Engineer: The starting design is an antibody Fv against a sensory transduction regulator from Actinomycetota.

The target sequence: MSRDPRTTVERFVAELEGETRRLAFAEWGITVDAAGWPLDVGLAIRDGLFRAQAHVIGPDRIDPHDLLRWNRQIPYLCFAHTRDGEVWIQGELPLSAIDPPQLDAFLGLLVLSVVQAREAAGRAKED

The starting Fv: VH: EVQLVQSGAEVKKPGASVKVSCKASGYTYFSYFIHWVRQAPGQGLEWIGYIHLLFSYTTYARKFQGRVTMTADTSTSTVYMELSSLRSEDTAVYYCARGRRLRPWYFAYWGQGTLVTVSS VL: DVQVTQSPSSLSASVGDRVTITCRSSQSLQDSRGKNRLSWYLHKPGKAPQLLIYEASNRASGVPDRFSGSGSGTDFTLTISSLQPEDFATYYCQQNKGLPLTFGQGTKVEIK

Predicted starting complex, target first:
């Protein structure tokens, strides 16, 4: 029985069967065929935390006020943007929370949040 | 192995509502989008919308907005699709469907279908 | 909305024939990574649809080699290289580039 968070994450990613990658020690990548175009999710264990991040959409596609409102509704994750307006979603879990059900829920919320954001951006472009 | 098992056939009168269930079994990770698709007699396939099983987020095709409600019960891994104000053209076989974990938009798994008949 | 249109609506063929079905989209289905967001399904009366092809050209698990998909952008083709008795069915293309997800009207492949 493994209690090592890194081994737990490594096994979780391996069992996804699909476009997954080991990027470096304690760093992984997952590609999900999400709404409109693929979603590349970066995962890492760093600074005592399990971290996830993904690029959501390019600049000027989502009103920052919407991002702030959506952040009130998603636990452990937040939308953010770069200086150049690129929208990302990111978040962390403490290593003590790492088990397969929690990884599933956390990454599921990440994927869902990106899907909803991309869909909203697509609808807003119509008028 | 993922299996989707739907509730049985229904016969309804115009103006009534119908609620179809879809129970997911087998093991899945975070790709919990359950889609609903229907086929009326002599017609093609028509997408209705989806629900995220774990978080109950929904998106409906514009044609069904206002008449469809999807809900989820995570304790039983079951989603429900309720269609109200039924008309004869709503007679169809209704399917729930989902994709694989990393390809949620490519429906690899389908329920067996539920025939809903709306007759006056 | 993105519309997809199939041709032909129906066809008659014999076992062993090569069958070609086309699907044309009102908008490009190619995403920013160059993937074409189109799928093909097979549907027989009384059974659930079956996924044949995803991302325009990739066979789904368990789908025989005689099925192949090709095309890019707005024009796509499903080919059955040598028709088998179990292949008489209706075939649908579907786009997932945008919502609502939309299916073609279907192509019924019948025995001659």
């Amino acid at each position: 029985m493994s209690r090592d968070p890194r081994t737990t994450v490594e096994r979780f990613v391996a069992e996804l069967e699909g476009e997954t990658r080991r990027l470096a020690f304690a760093e992984w990548g997952i590609t999900v065929d999400a709404a409109g175009w693929p979603l590349d999710v970066g995962l890492a264990i760093r600074d005592g935390l399990f971290r996830a991040q993904a690029h959501v959409i390019g600049p000027d596609r989502i009103d920052p006020h919407d991002l702030l409102r959506w952040n009130r509704q998603i636990p452990y994750l937040c939308f953010a943007h770069t200086r150049d307006g690129e929208v990302w979603i990111q978040g962390e879990l403490p290593l003590s929370a790492i088990d397969p059900p929690q990884l599933d829920a956390f990454l599921g919320l990440l994927v869902l949040s990106v899907v909803q954001a991309r869909e909203a951006a697509g609808r807003a472009k119509e008028d | 192995e993922v299996q989707l098992v739907q509730s049985g056939a229904e016969v309804k009168k115009p103006g009534a509502s119908v609620k179809v269930s879809c129970k997911a079994s087998g093991y899945t990770y975070f790709s919990y989008f359950i889609h609903w698709v229907r086929q009326a007699p002599g017609q093609g396939l028509e997408w209705i919308g989806y629900i995220h099983l774990l978080f109950s987020y929904t998106t409906y095709a514009r044609k069904f907005q206002g008449r469809v409600t999807m809900t989820a019960d995570t304790s039983t891994s079951t989603v429900y699709m309720e269609l109200s104000s039924l008309r004869s053209e709503d007679t169809a076989v209704y399917y729930c469907a989902r994709g694989r974990r990393l390809r949620p938009w490519y429906f690899a798994y389908w329920g067996q279908g539920t025939l809903v008949t709306v007759s006056s | 909305d993105v519309q997809v249109t199939q041709s032909p609506s129906s066809l008659s063929a014999s076992v062993g024939d090569r069958v070609t079905i086309t699907c044309r989209s009102s908008q490009s289905l190619q995403d920013s990574r160059g993937k074409n967001r189109l799928s093909w399904y097979l549907h027989k009366p009384g059974k659930a649809p079956q996924l044949l092809i995803y991302e325009a050209s990739n066979r789904a698990s368990g789908v025989p080699d005689r099925f192949s998909g090709s095309g890019s952008g707005t024009d796509f083709t499903l080919t059955i290289s040598s028709l088998q008795p179990e292949d008489f069915a209706t075939y649908y293309c579907q786009q997932n580039k945008g919502l609502p997800l939309t299916f073609g009207q279907g192509t019924k492949v019948e025995i001659k």

How does it sit?

Analyst: Every structure and outcome here is a computed prediction, with no measured affinity behind it. Numbering runs sequentially along each chain. Antibody residues are marked heavy or light, and all others belong to the target.

Heavy F30 lies in a hydrophobic patch that includes target F12, L16, V32 and L107. Heavy F33, H52, F55 and Y57 gather around L112 on a target helix. Heavy CDR3 covers target L16 and the stretch from V32 to A35, while light CDR1 meets the neighbouring residues out to D40.

Engineer: Call the best design so far the template. The first step is heavy F55L, at a ring that rests on target L109 and L112. What happens?

Analyst: The modelled interface deteriorates sharply, and the antibody cannot be placed reliably. Leucine is still hydrophobic, so this part of the helix probably needs the reach and flat face of a ring.

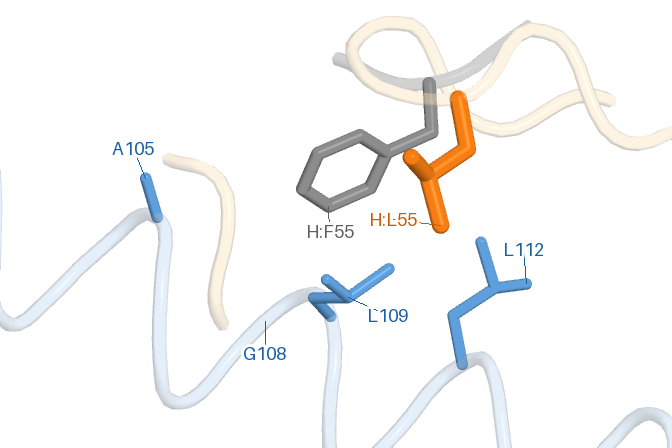
Heavy F55L is overlaid on the earlier pose near target A105, G108, L109 and L112, with the old side chain gray, the new one orange and target residues blue. The close-ups each come from a single predicted structure, whose polar contacts are dashed; the description keeps to bonds found in a majority of the models.

Engineer: What about heavy F33W/R103Y? The phenylalanine touches target L112 and V115, and the arginine lies against D33.

Analyst: Predicted binding is reduced. The tryptophan keeps the same partners, the tyrosine contacts target G18 instead of D33, and heavy F30 loses target V32 and V111. Extra bulk may disturb the fit nearby, though neither swap can be singled out.

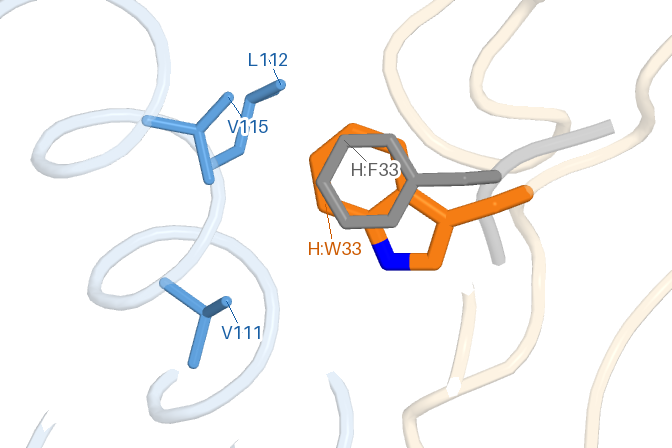
Heavy F33W is shown with target V111, L112 and V115.

Engineer: Heavy F55Y adds a hydroxyl to the ring on target L109 and L112. How does that fare?

Analyst: The modelled interface improves, and this becomes the template. Tyrosine keeps both leucine contacts and adds a hydrogen bond to the backbone of target A105. It likely helps by anchoring the ring at its tip without sacrificing any packing.

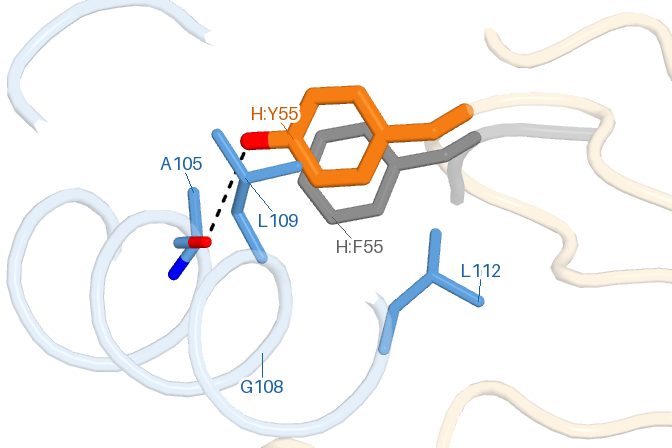
Heavy F55Y appears beside target A105, G108, L109 and L112.

Engineer: Next is heavy P104G. In this template the proline sits against target D33.

Analyst: The modelled interaction gets much weaker. Glycine only grazes D33, and hydrogen bonds from heavy W105 and light R37 to the target backbone at D33 and A34 disappear. Proline restricts a backbone whereas glycine frees it, so the proline may hold the loop in the shape its neighbours need.

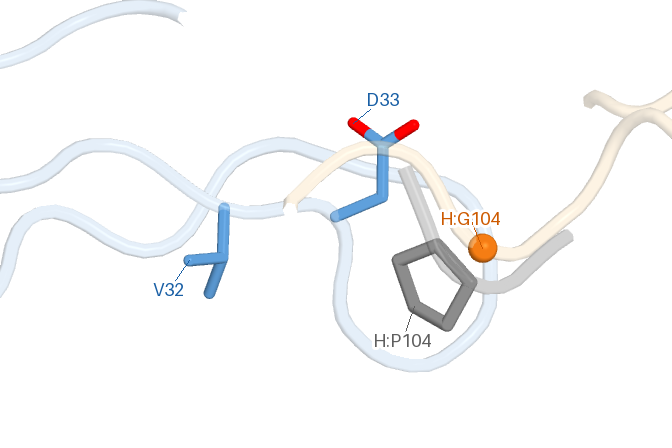
Heavy P104G is drawn with target V32 and D33.

Engineer: And heavy Y29N, where the tyrosine brushes target E15, L16 and D104?

Analyst: That swap is predicted to be deleterious. The asparagine's backbone forms a hydrogen bond to target D104, but heavy F33 loses its contact with target V115. The tyrosine may help position heavy CDR1, a role its faint contacts would not reveal.

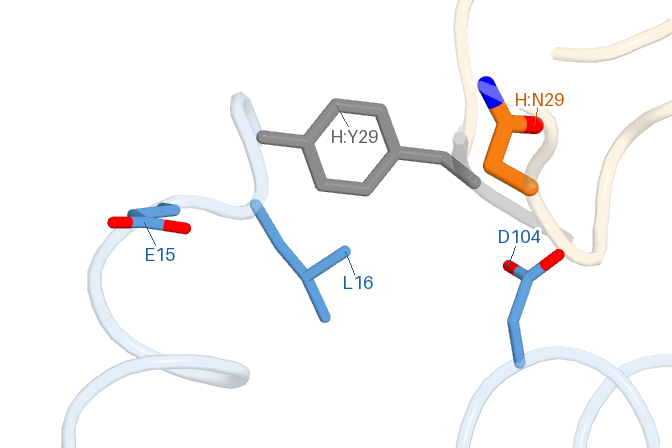
Heavy Y29N is shown near target E15, L16 and D104.

Engineer: Light R33K changes an arginine that lies on target P38 and forms salt bridges with E19 and D40. What follows?

Analyst: The modelled interaction gets weaker. Lysine keeps P38 and D40 but drops E19, and new contacts from heavy P104 and light K97 do not compensate. Arginine's broad charged group is probably better at spanning separate acidic side chains.

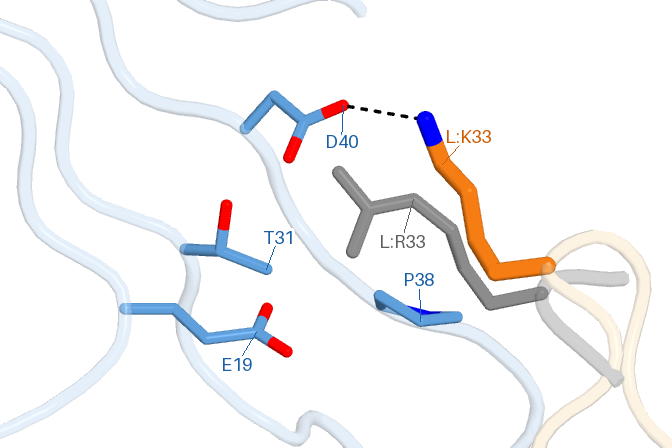
Light R33K appears with target E19, T31, P38 and D40.

Engineer: Heavy L102 nestles against target L16 and G18, and its backbone pairs with that of D33. What does heavy L102N do?

Analyst: Predicted binding is greatly reduced, with no dependable arrangement of the complex. Asparagine is close to leucine in size, so the likely cost is putting a polar amide against a hydrophobic surface.

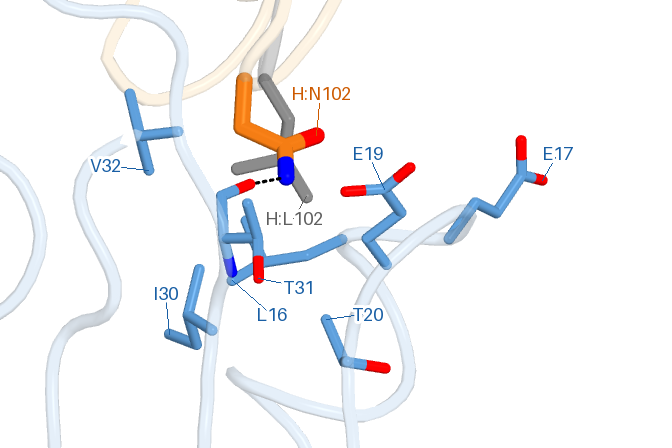
Heavy L102N is shown among target L16, E17, E19, T20, I30, T31 and V32.

Engineer: And heavy L102V, at that same leucine on target L16 and G18?

Analyst: The modelled interface deteriorates badly. Valine retains those contacts and the backbone bond and also touches target V32, but light R37 loses its hydrogen bond to target A34. The local contacts hardly explain so large a drop. Perhaps a shorter side chain that branches next to the backbone seats the loop differently.

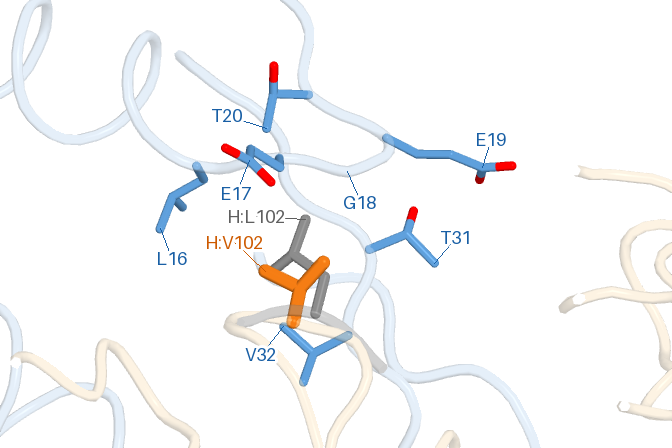
Heavy L102V is drawn with target residues including L16, G18 and V32.

Engineer: The next step is heavy R103K, where the arginine leans on target D33.

Analyst: Predicted binding is essentially unchanged, so the template keeps its arginine. Lysine lies against D33 too, which suggests that either long, positive side chain suits this spot beside an acidic residue.

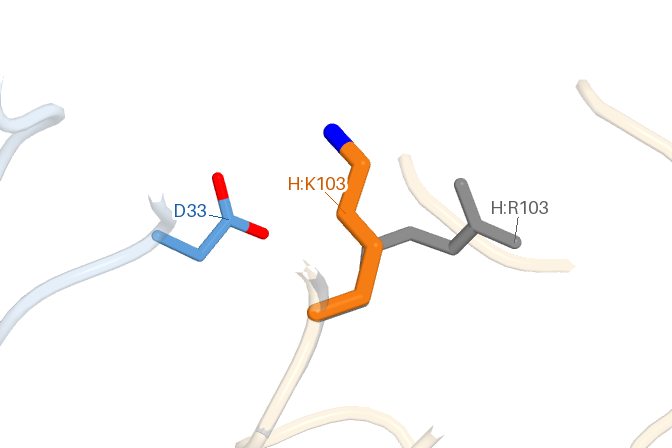
Heavy R103K appears beside target D33.

Engineer: Suppose it comes as a pair, heavy R101L/R103K. Those arginines touch target L16 and D33, respectively.

Analyst: Together they are predicted to be deleterious. Each new residue keeps its predecessor's partner, while heavy F30 loses target G108. Since the lysine alone is neutral, suspicion falls on heavy R101L, which removes a positive charge near target E15 and E17.

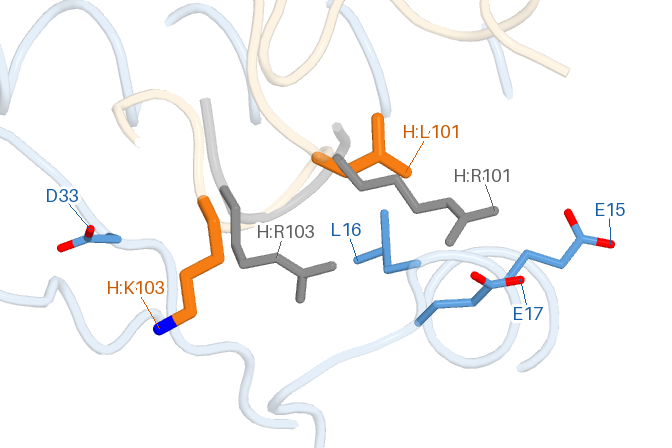
Heavy R101L/R103K is shown with target E15, L16, E17 and D33.

Engineer: How about heavy H52I/R103H? The original histidine contacts target L112, and the arginine contacts D33.

Analyst: The modelled interaction gets far weaker, and no trustworthy pose emerges. Losing a ring at L112 could matter, as could losing a dependable positive charge at D33, but this step cannot separate them.

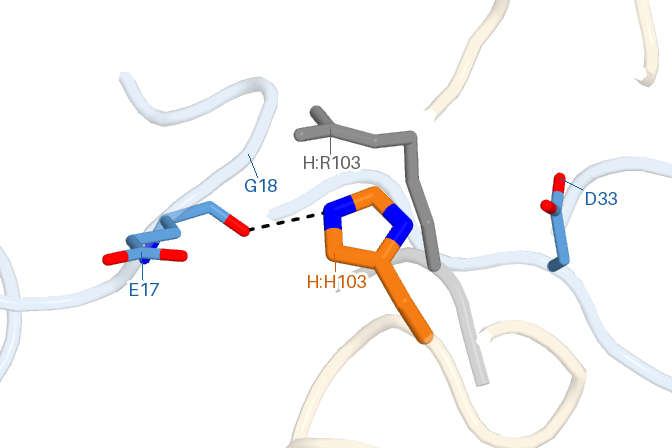
Heavy R103H is drawn near target E17, G18 and D33.

Engineer: Heavy Y50S/Y57F changes a tyrosine that skims target V115 and another that lies over L112 and Q116. What is the result?

Analyst: The pair is predicted to be strongly deleterious, leaving the placement too uncertain to read contacts from. Serine removes a large side chain that may support the binding surface, and phenylalanine removes a hydroxyl. Either change or both could be responsible.

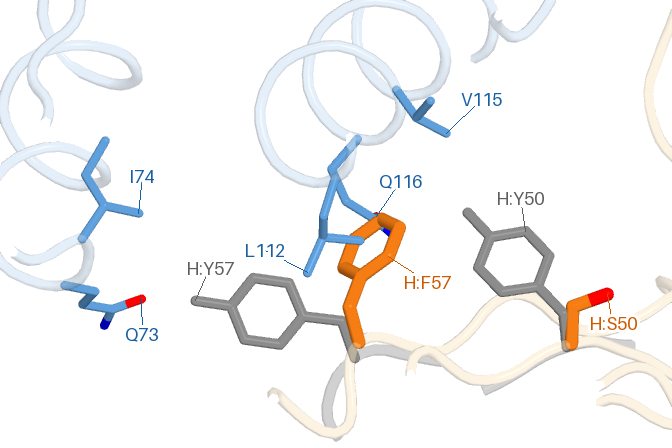
Heavy Y50S/Y57F is overlaid on the earlier pose with target Q73, I74, L112, V115 and Q116.

Engineer: What does heavy R101L do by itself, replacing the arginine on target L16?

Analyst: Predicted binding is sharply reduced. Leucine touches target L16 and E17, and heavy Y29 and light R37 pick up contacts, but both heavy W105 and light R37 let go of target A34. Arginine's charge or length probably helps seat the loop on this acidic surface. It is unclear why the penalty is milder alongside heavy R103K, though the A34 contacts survive there.

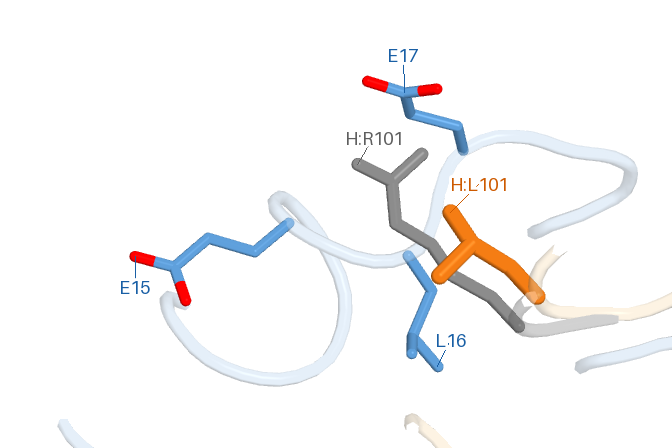
Heavy R101L appears with target E15, L16 and E17.

Engineer: What about heavy Y55V/L102R? The tyrosine covers target L109 and L112 and bonds to the A105 backbone, while the leucine sits on L16 and G18.

Analyst: The modelled interaction gets much weaker, and the complex has no reliable arrangement. Valine gives up the ring and its hydroxyl, while arginine brings a long, charged side chain into a site that seems fitted to leucine. Earlier steps show both positions to be sensitive, so either could account for the loss.

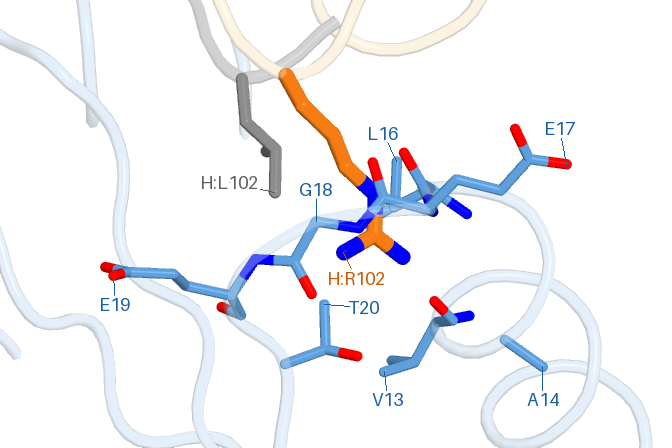
Heavy L102R is overlaid on the earlier pose near target V13, A14, L16, E17, G18, E19 and T20.

Engineer: Now take light K35Y/R37S. The lysine forms a salt bridge with target E19, and the arginine rests on G36 while hydrogen bonding to the A34 backbone.

Analyst: The modelled interface deteriorates. Tyrosine scarcely reaches E19, serine makes no lasting contact, and heavy W105 loses target A34, although light K97 gains a hydrogen bond to target G36. Long, positive side chains seem to suit this edge of the site, but the share due to each swap is unknown.

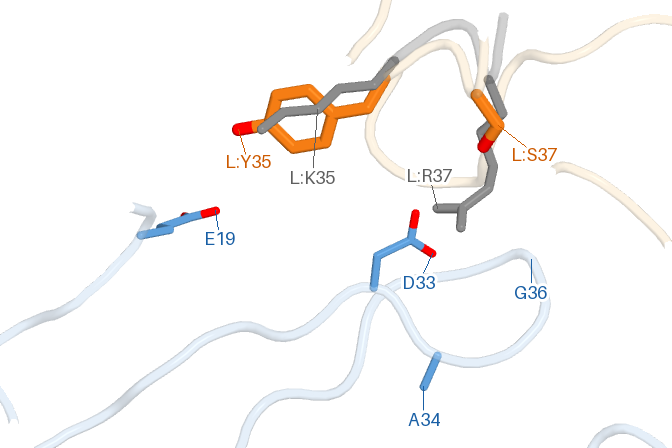
Light K35Y/R37S is shown with target E19, D33, A34 and G36.

Engineer: Light N96I replaces an asparagine in light CDR3 that has no consistent contact with the target. How does it fare?

Analyst: Predicted binding is improved, and the swap joins heavy F55Y in the template. Isoleucine only skims target A35 and G36, but its neighbour, light K97, now rests on G36 and pairs backbones with it. Heavy P104 gains target V32, while heavy F30 and F33 lose target G108 and V115, respectively. The benefit may be largely indirect, with the branched, nonpolar side chain settling its loop against the target.

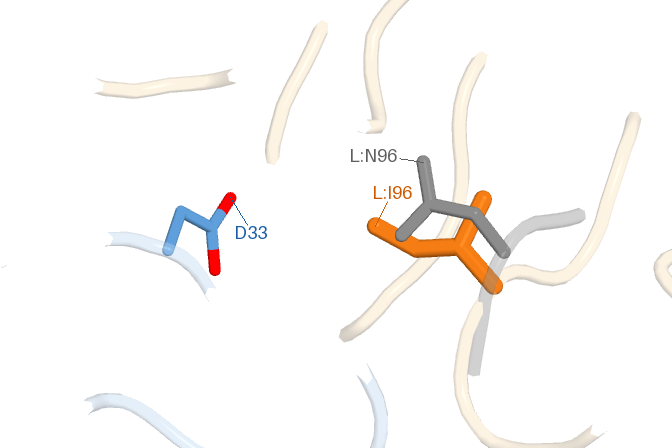
Light N96I is drawn near target D33.

Engineer: And heavy F30N/Y57Q? The phenylalanine lies against target L16, I30 and L107, and the tyrosine against L112 and Q116.

Analyst: This pair is predicted to be beneficial and enters the template. Asparagine leaves the hydrophobic patch and just brushes target D104, while glutamine keeps L112. Nearby, heavy S31 forms hydrogen bonds with target D104, and heavy Y29 settles on target P100. Heavy Y32 and R101 give up hydrogen bonds to target D104 and E15, and light R33 loses its salt bridge to target E19. Heavy CDR1 may be finding a better seat along the helix, but neither swap is tried alone, so neither can take the credit.

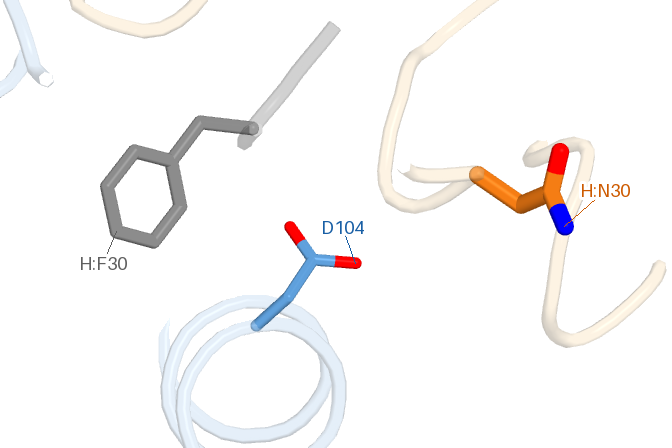
Heavy F30N appears beside target D104, with the previous antibody overlaid on the new pose.

Engineer: Which design is best overall?

Analyst: The one carrying heavy F30N/F55Y/Y57Q and light N96I. Its predicted binding is greatly improved over the start, and its interface is modelled with confidence.

The final Fv: VH: EVQLVQSGAEVKKPGASVKVSCKASGYTYNSYFIHWVRQAPGQGLEWIGYIHLLYSQTTYARKFQGRVTMTADTSTSTVYMELSSLRSEDTAVYYCARGRRLRPWYFAYWGQGTLVTVSS VL: DVQVTQSPSSLSASVGDRVTITCRSSQSLQDSRGKNRLSWYLHKPGKAPQLLIYEASNRASGVPDRFSGSGSGTDFTLTISSLQPEDFATYYCQQIKGLPLTFGQGTKVEIK

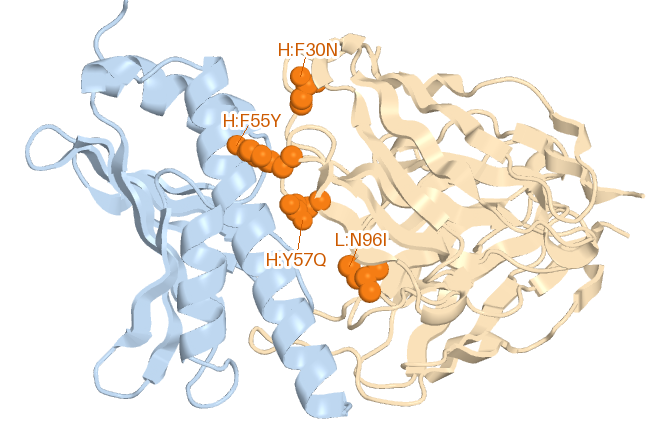
The whole final complex has the target in pale blue and the antibody in pale orange, with side chains that differ from the start as orange spheres.

Engineer: So what does this target want from a binder?

Analyst: On the helix around target L109 and L112, the predictions favor a ring at heavy position 55, preferably tyrosine, whose hydroxyl reaches the target A105 backbone. They support keeping heavy F33, Y50 and H52 beside it, though that evidence comes only from paired swaps. Heavy Y29 is preferred to asparagine, yet not every aromatic is needed: asparagine at heavy 30 and glutamine at heavy 57 are favored together, with heavy S31 bonding to target D104.

Across target L16 and V32 to A34, they favor a precisely shaped heavy CDR3, with arginine at 101, leucine at 102, arginine or lysine at 103 and proline at 104. Along the acidic edge formed by target E19, D33 and D40, they favor long, positive side chains, namely light R33 and, judged as a pair, light K35 and R37. Isoleucine is preferred to asparagine at light 96, near target G36.

The changes to avoid are removing the ring at heavy 55, making heavy 102 shorter or polar, loosening heavy CDR3 with glycine, and stripping positive charges that face the acidic surface.